A lone phenylalanine, carried on a loop, stands out in a patch of strands and loops on a putative glutamine amidotransferase from Meiothermus luteus. That protein is the target, and the binder is a nanobody. Nothing here is measured in a lab: the structures are computed, as is the verdict on every mutation.

Target sequence: MDPRHYGETPHPKLGEVSPERDAHELFLARYAAEKGLPTLGVCRGVQVMNVALGGSLHQDLPAQGFADAGHYQKSPPPALAHSLRQVAESPLARLFPEGFPVNSYHHQGIKALGKDLKPIAVAPDGLVEAVMLEDHPFFLGVQWHPELLQDHWALFGLLGR

Starting nanobody: QVQLVESGGGLVQAGGSLRLSCAVSGRTSSIYVMGWFRQAPGKEREFVATIYSSRDVTLYADSVKGRFTISRDTAKNMVFLQMNSLKIEDTALYYCAVGIREDGRYYGFGYDMAYWGQGTQVTVSS

In silico complex, binder last:
Amino acid sequence: MDPRHYGETPHPKLGEVSPERDAHELFLARYAAEKGLPTLGVCRGVQVMNVALGGSLHQDLPAQGFADAGHYQKSPPPALAHSLRQVAESPLARLFPEGFPVNSYHHQGIKALGKDLKPIAVAPDGLVEAVMLEDHPFFLGVQWHPELLQDHWALFGLLGR
Amino acid sequence: QVQLVESGGGLVQAGGSLRLSCAVSGRTSSIYVMGWFRQAPGKEREFVATIYSSRDVTLYADSVKGRFTISRDTAKNMVFLQMNSLKIEDTALYYCAVGIREDGRYYGFGYDMAYWGQGTQVTVSS
């Protein structure tokens, strides 16, 4: 994502950005938050949700102190990279124990949280990997790839409620 | 609106123990996470330990797991770091830091905490 959307200059290890995609996705996330539309953000999706609500991102996790945390696994996506701990009450408690394993394919992550976003799960290094809006029918973002883990597919069932 | 004062640093031999304290004042009811970070000369600041107020969930950096323990005293607005089995590599300036929740918005978590103390020096000698 273009860091100008959260008032920062590009880090040398930022990688590729798509300004048009950024603008469209940020608009949709703001709209869904404001209108109470049920939304699940996955991987890049949680980062868009965060920035749409006024948050920021770590532009490259290794360069910003997260080098050894396993946030970009070399193994295939069904393999697990690290665990998360649930740190607040959320719908995730119905699906997962307090500590649960995830895959990981991201070099960016949440830095400052957007307005009203509640951190609900964190990685062992303190990186926030799941967020929600409490005062919303359903607005949930996760940093991992639950679509690639069969025992995490129940997460998508929360949208149908 | 939150002030943090660390204490308990000093010189200690390898294998020894220290207990760091952080006195927190100001709008302490807004604090949702407290933590310790450290910075050695010429290195970036690194995560050491955090404790979340909602469920007392503790997180530790791999380099300190099993040796360090974070705890808090809510009545006294204090957070502590018990450091055992100290190594030369633990030599650093140790910072207390907090994240807050204000007007429905969360400020500070992980490496981007909302308020920081000035730090207390820990020096481990062989």
């Amino acid at each position: 994502m273009d860091p100008r959307h959260y008032g920062e200059t590009p880090h040398p290890k930022l990688g590729e950005v798509s300004p048009e995609r950024d603008a469209h996705e940020l608009f949709l996330a703001r709209y869904a938050a404001e209108k109470g539309l049920p939304t699940l953000g996955v991987c890049r999706g949680v980062q868009v949700m965060n920035v749409a609500l006024g948050g920021s991102l770590h532009q490259d996790l290794p360069a910003q102190g997260f080098a050894d945390a396993g946030h970009y696994q070399k193994s295939p996506p069904p393999a697990l990279a690290h665990s998360l701990r649930q740190v607040a009450e959320s719908p995730l408690a119905r699906l997962f124990p307090e500590g649960f394993p995830v895959n990981s394919y991201h070099h960016q992550g949440i830095k400052a949280l957007g307005k009203d976003l509640k951190p609900i799960a964190v990685a062992p290094d303190g990186l926030v990997e799941a967020v929600m809006l409490e005062d919303h029918p359903f607005f949930l973002g996760v940093q991992w790839h639950p679509e690639l883990l069969q025992d995490h597919w129940a997460l998508f069932g929360l949208l149908g409620r | 609106q939150v002030q943090l004062v660390e204490s308990g640093g000093g010189l200690v031999q390898a294998g020894g123990s220290l207990r760091l304290s952080c006195a927190v004042s100001g709008r302490t009811s807004s604090i949702y996470v407290m933590g310790w970070f450290r910075q050695a000369p010429g290195k970036e600041r690194e995560f050491v330990a955090t404790i979340y107020s909602s469920r007392d969930v503790t997180l530790y950096a791999d380099s300190v797991k099993g040796r360090f323990t974070i705890s808090r005293d809510t009545a006294k607005n204090m957070v502590f770091l018990q450091m055992n089995s100290l190594k030369i590599e633990d030599t650093a300036l140790y910072y207390c830091a907090v994240g807050i929740r204000e007007d429905g918005r969360y400020y500070g978590f992980g490496y981007d905490m909302a308020y920081w103390g000035q730090g207390t020096q820990v020096t481990v000698s062989s």

Residues are numbered sequentially along each chain, not by an antibody scheme. Each mutant is made from the best design so far and compared with it. That is initially the starting nanobody, which has no reliably modelled position on the target.

## Gly110 and Tyr111

Lysine in place of Gly110, with phenylalanine in place of Tyr111, likely makes the nanobody a looser binder. The pair adds a positive charge to CDR3 and removes a hydroxyl. Neither parent nor mutant docks convincingly, so contacts cannot explain the decline, and neither mutation can be singled out. Both are dropped.

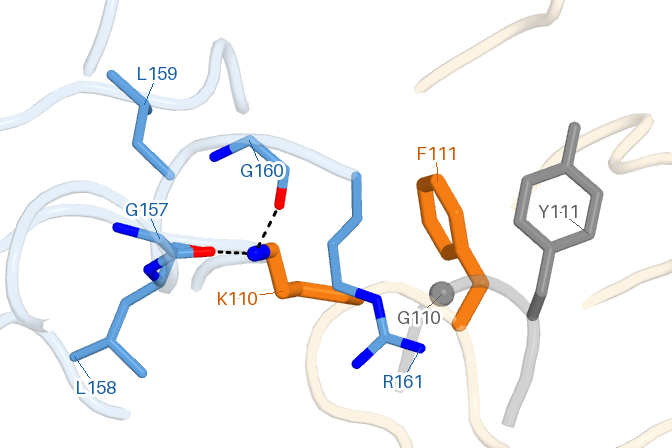
Lysine at 110 and phenylalanine at 111 beside target Gly157 to Arg161, with the old binder laid onto the new pose, old side chains gray, new ones orange and target residues blue. Here and below, any dashes link polar atoms that lie close in one sampled model; only those that persist from model to model count as bonds in the text.

## Tyr52 to alanine

Alanine in place of Tyr52, in the binder's CDR2, produces looser predicted binding. An aromatic side chain shrinks to a methyl group, but with both placements uncertain, no lost contact can be identified. Tyrosine stays.

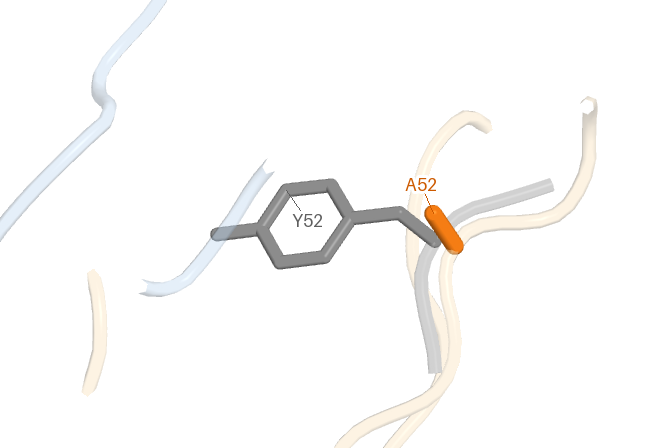
Alanine in place of Tyr52, with the old binder laid onto the new pose and no target residue near enough to draw.

## Tyr52 to leucine

According to the prediction, leucine in place of Tyr52 makes the binder worse at holding the target. Leucine offers more hydrophobic bulk than alanine, yet it does not substitute for tyrosine either. There is still no dependable interface to show why, and the starting design stands.

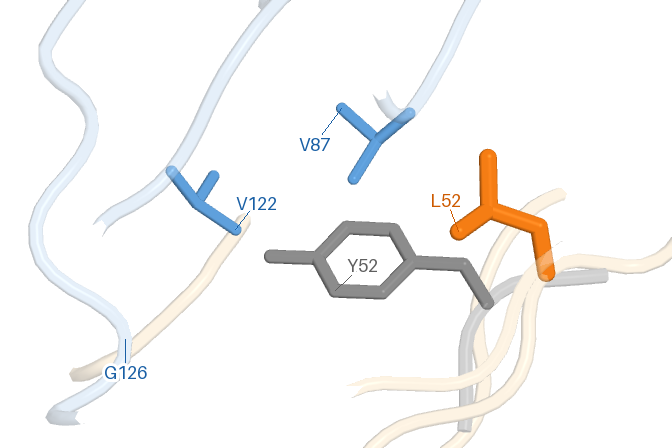
Leucine in place of Tyr52, with target Val87, Val122 and Gly126.

## Val57 and Gly110

For predicted binding, threonine in place of Val57, together with serine in place of Gly110, is beneficial. The nanobody now has a credible position on the target. In CDR2, Thr57 rests against target Arg85 and Val87 and hydrogen-bonds to Glu98 and the backbone of Gln86. In CDR3, Ser110 only grazes target Asp125 and Gly126.

Threonine keeps valine's branched shape while exchanging a methyl for a hydroxyl, which plausibly suits a spot where a carboxylate and a backbone polar group lie beside nonpolar surface. The mutations arrive together, however, so the credit cannot be divided. This mutant becomes the best design so far.

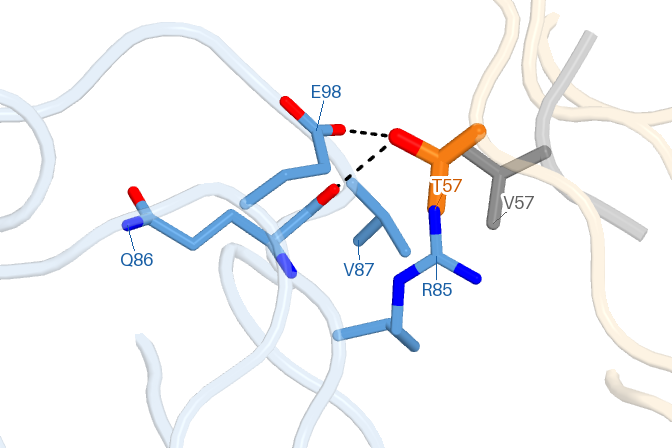
Threonine in place of Val57, with target Arg85, Gln86, Val87 and Glu98.

## Tyr52 to serine

As for serine in place of Tyr52, the binder is expected to end up binding worse. The tyrosine lies against target Val87, which serine scarcely reaches. Elsewhere, binder Ser54 loses target Ala88, and binder Phe109 leaves target Leu113 while picking up Val87 and Val122. A hydroxyl alone seems insufficient here, and the ring may help seat the neighboring loops. Tyr52 is retained.

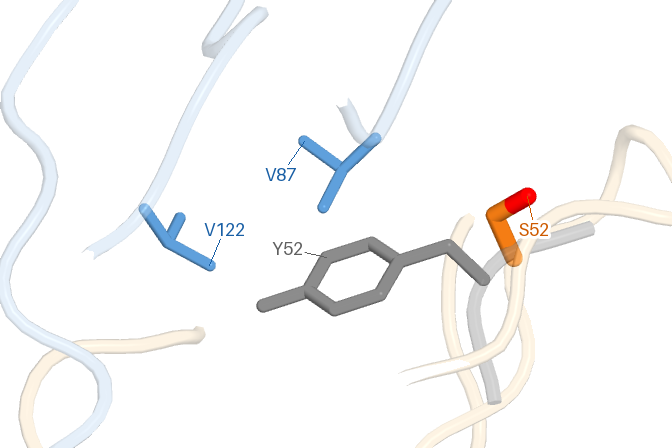
Serine in place of Tyr52, with target Val87 and Val122.

## Arg105 to leucine

Leucine in place of Arg105 likely makes the nanobody a much looser binder. This CDR3 arginine hydrogen-bonds to the backbone of target Leu113 and lies along Lys115, both in a loop. The mutant can no longer be placed reliably. Leucine is shorter and has no side-chain hydrogen-bond donor, so it probably cannot reproduce that hold on the backbone. Arginine stays.

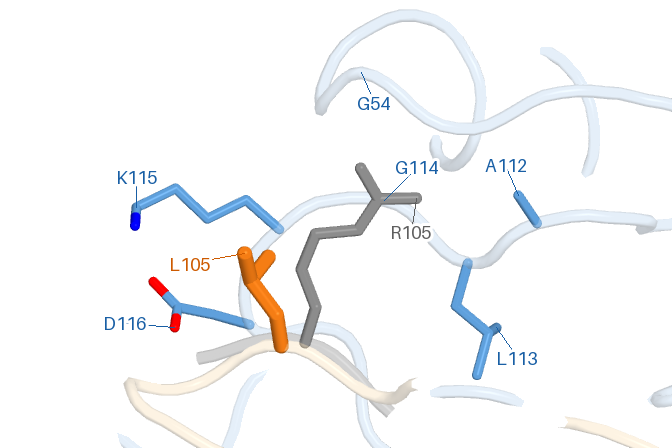
Leucine in place of Arg105, with target Gly54 and the stretch from Ala112 to Asp116.

## Thr57 to tyrosine

Tyrosine in place of Thr57 produces far looser binding in the model. Threonine fits against target Arg85 and Val87 while bonding to Glu98 and the Gln86 backbone; with tyrosine, the docking becomes doubtful. Tyrosine also has a hydroxyl, but at the far end of a rigid ring, presumably too distant from the main chain to serve the same partners. The mutation is discarded.

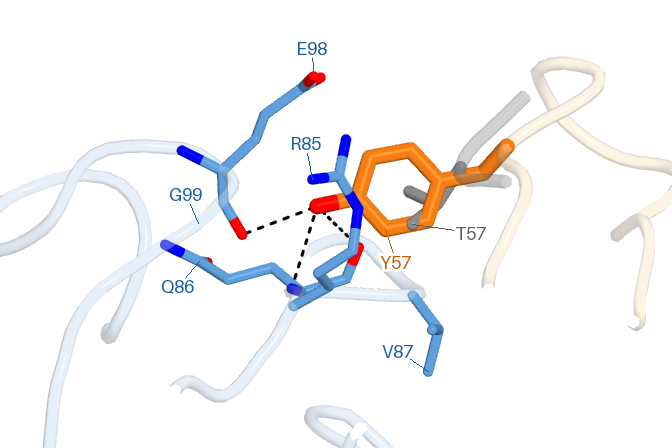
Tyrosine in place of Thr57, with target Arg85, Gln86, Val87 and Glu98.

## Tyr52 and Ser110

According to the prediction, phenylalanine in place of both Tyr52 and Ser110 makes the binder much worse at holding the target. Beforehand, Tyr52 meets target Val87, and Ser110 brushes Asp125 and Gly126. Afterwards, no placement is trustworthy. A ring at 110 may crowd that target loop, or the hydroxyl at 52 may matter; this mutant cannot distinguish the two. Neither mutation is kept.

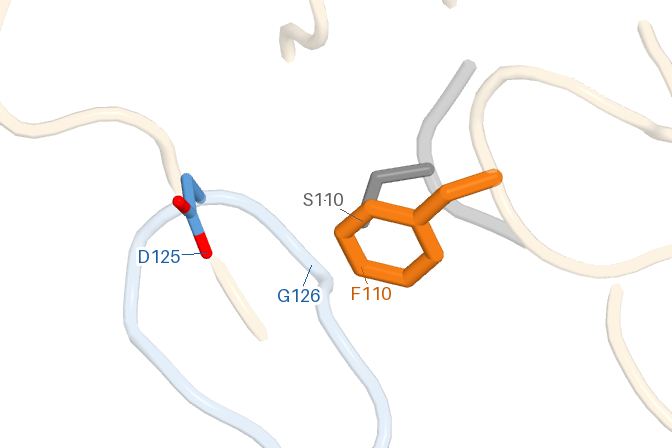
Phenylalanine in place of Ser110, with target Asp125 and Gly126.

## Tyr52 and Phe109

For predicted binding, aspartate in place of Tyr52, combined with valine in place of Phe109, is strongly detrimental. The original rings cover hydrophobic target residues: Val87 for Tyr52, and Leu113 and Val128 for Phe109 in CDR3. The mutant has no convincing interface. Aspartate would bring charge to a nonpolar contact and valine would shorten the reach of CDR3, so either could contribute. Both are dropped.

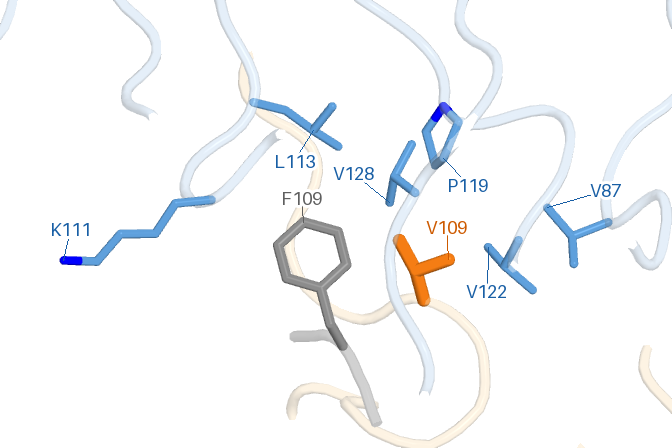
Valine in place of Phe109, with target residues including Lys111, Leu113 and Val128.

## Arg55 to glutamine

As for glutamine in place of Arg55, the binder is predicted to end up binding far worse. This CDR2 arginine runs over target Val87 and Ala88 and forms a salt bridge with Glu98. With glutamine, the nanobody's position becomes uncertain. The neutral, shorter side chain cannot form that ion pair, which suggests that positive charge matters beside this acidic part of the target. Arg55 remains.

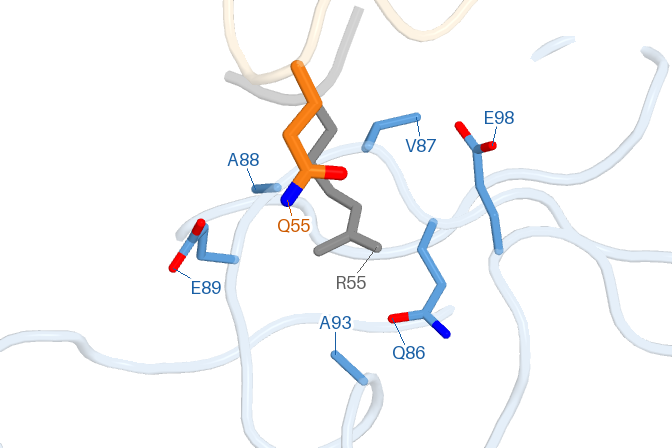
Glutamine in place of Arg55, with target residues including Val87, Ala88, Glu89 and Glu98.

## Ser54 to valine

Valine in place of Ser54 likely makes the nanobody a far looser binder. The CDR2 serine sits against Ala88 in a target loop, whereas the mutant yields no dependable complex. Although valine is hydrophobic, its branched side chain may be too wide for this close approach, or may strain the binder's own loop. The mutation is set aside.

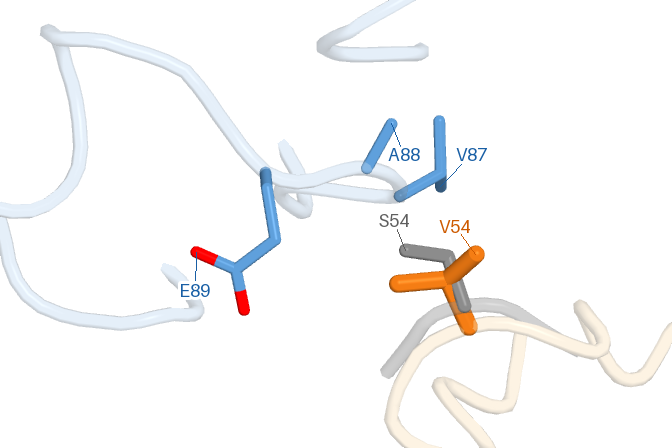
Valine in place of Ser54, with target Val87, Ala88 and Glu89.

## Leu59 to isoleucine

Isoleucine in place of Leu59, in CDR2, produces looser predicted binding. Leucine touches target Arg85 and Val122, both on strands. Isoleucine keeps these and adds Pro124, while binder Tyr111 gains target Lys111. The contacts therefore do not explain the decline, a reminder that touching more residues need not mean fitting better. Leucine stays.

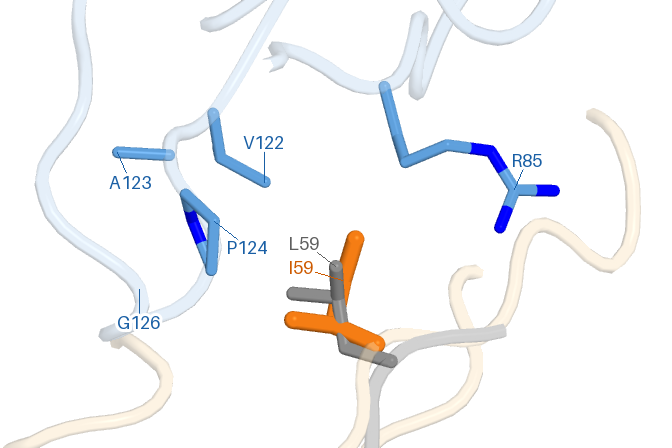
Isoleucine in place of Leu59, with target residues including Arg85, Val122 and Pro124.

## Arg105 and Tyr106

According to the prediction, leucine in place of Arg105, with lysine in place of Tyr106, makes the binder far worse at holding the target. In the parent, Arg105 engages target Lys115 and the Leu113 backbone, while its CDR3 neighbor Tyr106 spreads over Leu117, Lys118 and Pro119. The mutant cannot be docked with confidence. Lysine beside target Lys118 could be repelled, but leucine at 105 already causes a large decline alone, so the lysine's effect is unresolved. Neither is carried forward.

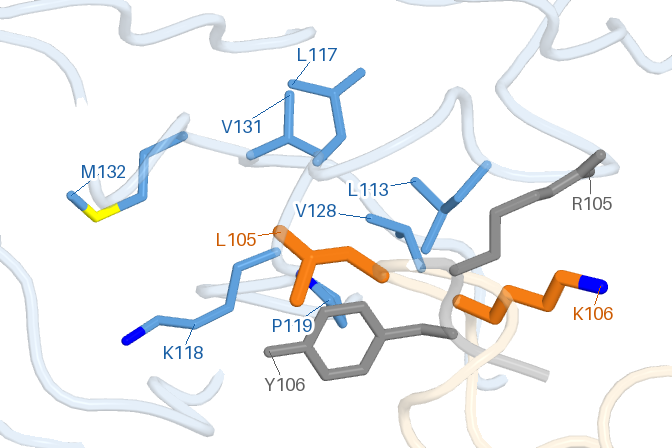
Leucine at 105 and lysine at 106, laid onto the earlier design's pose, with target residues including Leu113, Leu117, Lys118 and Pro119.

## Phe109 to arginine

For predicted binding, arginine in place of Phe109 is severely detrimental. Phenylalanine's contacts with target Leu113 and Val128 give way to an unreliable placement. A charged group is costly to bury against such aliphatic side chains, and nearby target Lys111 may make it less welcome still. The mutation is dropped.

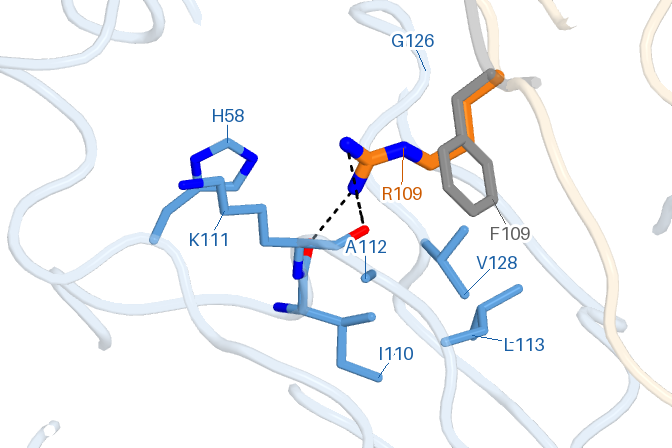
Arginine in place of Phe109, with target residues including Lys111, Leu113 and Val128.

## Phe109 to methionine

As for methionine in place of Phe109, the binder is expected to end up binding better. Methionine keeps the contact with target Leu113 but gives up Val128. Next to it, binder Ser110 gains target Phe66, and binder Tyr111 gains Asp125, although the backbone hydrogen bond between binder Thr58 and target Arg85 is lost.

Methionine is flexible like arginine but nonpolar like phenylalanine. That combination may preserve the hydrophobic contact while letting the rest of CDR3 settle closer. This mutant is now the best design so far.

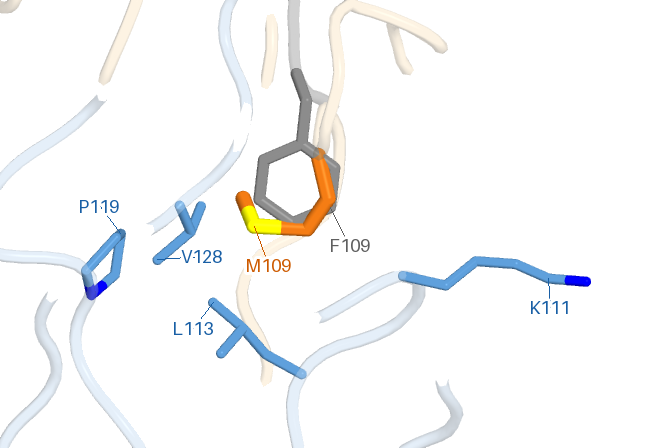
Methionine in place of Phe109, with target Lys111, Leu113, Pro119 and Val128.

## Gly104 and Ser110

Proline in place of Gly104, with leucine in place of Ser110, likely makes the nanobody a much looser binder. In the parent's CDR3, Gly104 shares a backbone hydrogen bond with target Asp116, and Ser110 hydrogen-bonds to target His58 while touching Phe66. The mutant has no credible docking. Proline restricts the backbone and lacks an amide hydrogen, while leucine replaces a hydroxyl with bulk. Either could be responsible, and both are discarded.

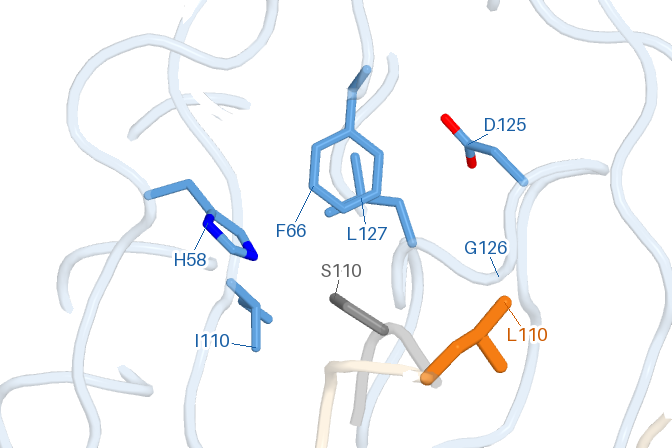
Leucine in place of Ser110, with target residues including His58, Phe66, Asp125 and Gly126.

## Thr57 to arginine

Arginine in place of Thr57 produces much looser computed binding. Threonine nestles among target Arg85, Val87 and Glu98, bonding to the glutamate and the Gln86 backbone; arginine leaves the placement in doubt. It could in principle pair with Glu98, but it also brings a like charge toward Arg85. Taken with the tyrosine mutant, this suggests the position has little room for a large side chain. Thr57 stays.

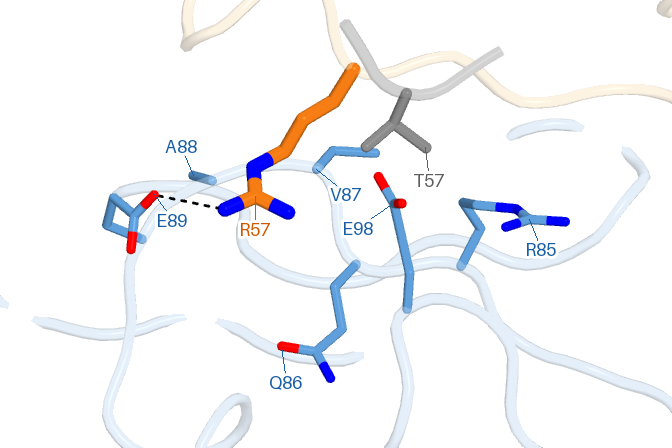
Arginine in place of Thr57, with target residues including Arg85, Gln86, Val87 and Glu98.

## Ser54 to alanine

According to the prediction, alanine in place of Ser54 makes the binder better at holding the target. In the methionine-bearing parent, serine only skims target Val87, Ala88 and Glu89. Alanine sits directly against Ala88, and neighboring binder Arg55 recovers its salt bridge with target Glu98 while letting go of Val87. Given valine's result, the position seems to want something very small, with a methyl group suiting Ala88 better than a hydroxyl. The mutation is kept.

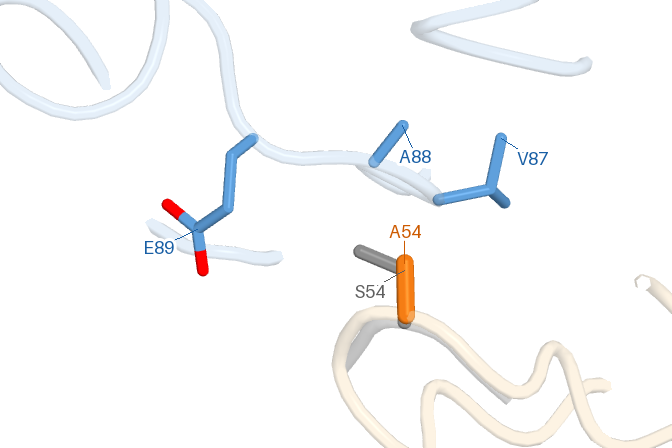
Alanine in place of Ser54, with target Val87, Ala88 and Glu89.

## The resulting design

The best design overall carries Ala54, Thr57, Met109 and Ser110. It is predicted to bind far better than the starting nanobody, though its modelled interface is only moderately confident.

Final nanobody: QVQLVESGGGLVQAGGSLRLSCAVSGRTSSIYVMGWFRQAPGKEREFVATIYSARDTTLYADSVKGRFTISRDTAKNMVFLQMNSLKIEDTALYYCAVGIREDGRYYGMSYDMAYWGQGTQVTVSS

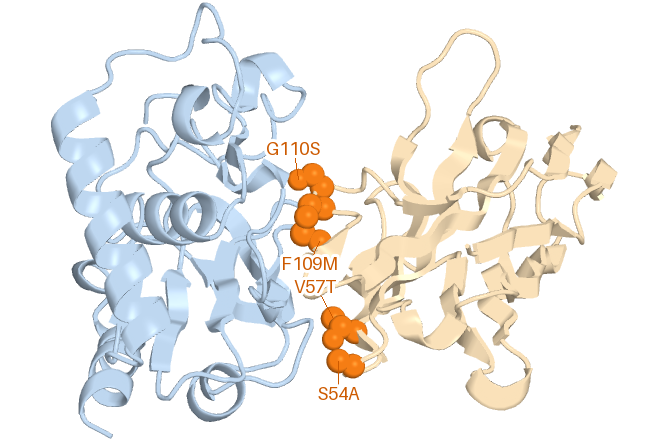
The whole final complex, with the target pale blue, the binder pale orange and the side chains that differ from the start as orange spheres.

## What this target wants

In CDR2, the predictions favor tyrosine at 52 over target Val87 and Val122, a tiny nonpolar residue at 54 against Ala88, and arginine at 55 to pair with Glu89 and Glu98. They favor compact threonine at 57, bonding to target Glu98 and the Gln86 backbone, and leucine over isoleucine at 59, beside target Arg85, Val122 and Pro124.

In CDR3, they favor arginine at 105, which in the final model lies along target Lys115 and bonds to the backbone of target Gly54, and flexible, nonpolar methionine at 109 against target Lys111 and Leu113. Other modelled contacts are not tested in isolation. Binder Asp103 and Gly104 use their backbones to bond to target Lys115 and Asp116, and binder Tyr106 covers target Leu117 to Pro119. Binder Ser110 meets target His58, Phe66 and Gly126, while binder Tyr111 lies along target Pro124 to Gly126.

The predictions disfavor smaller residues at 52, branching at 54, long or bulky side chains at 57, neutral replacements for the arginines at 55 and 105, and positive charge at 109. Large residues at 110 are also suspect, though they appear only alongside other mutations.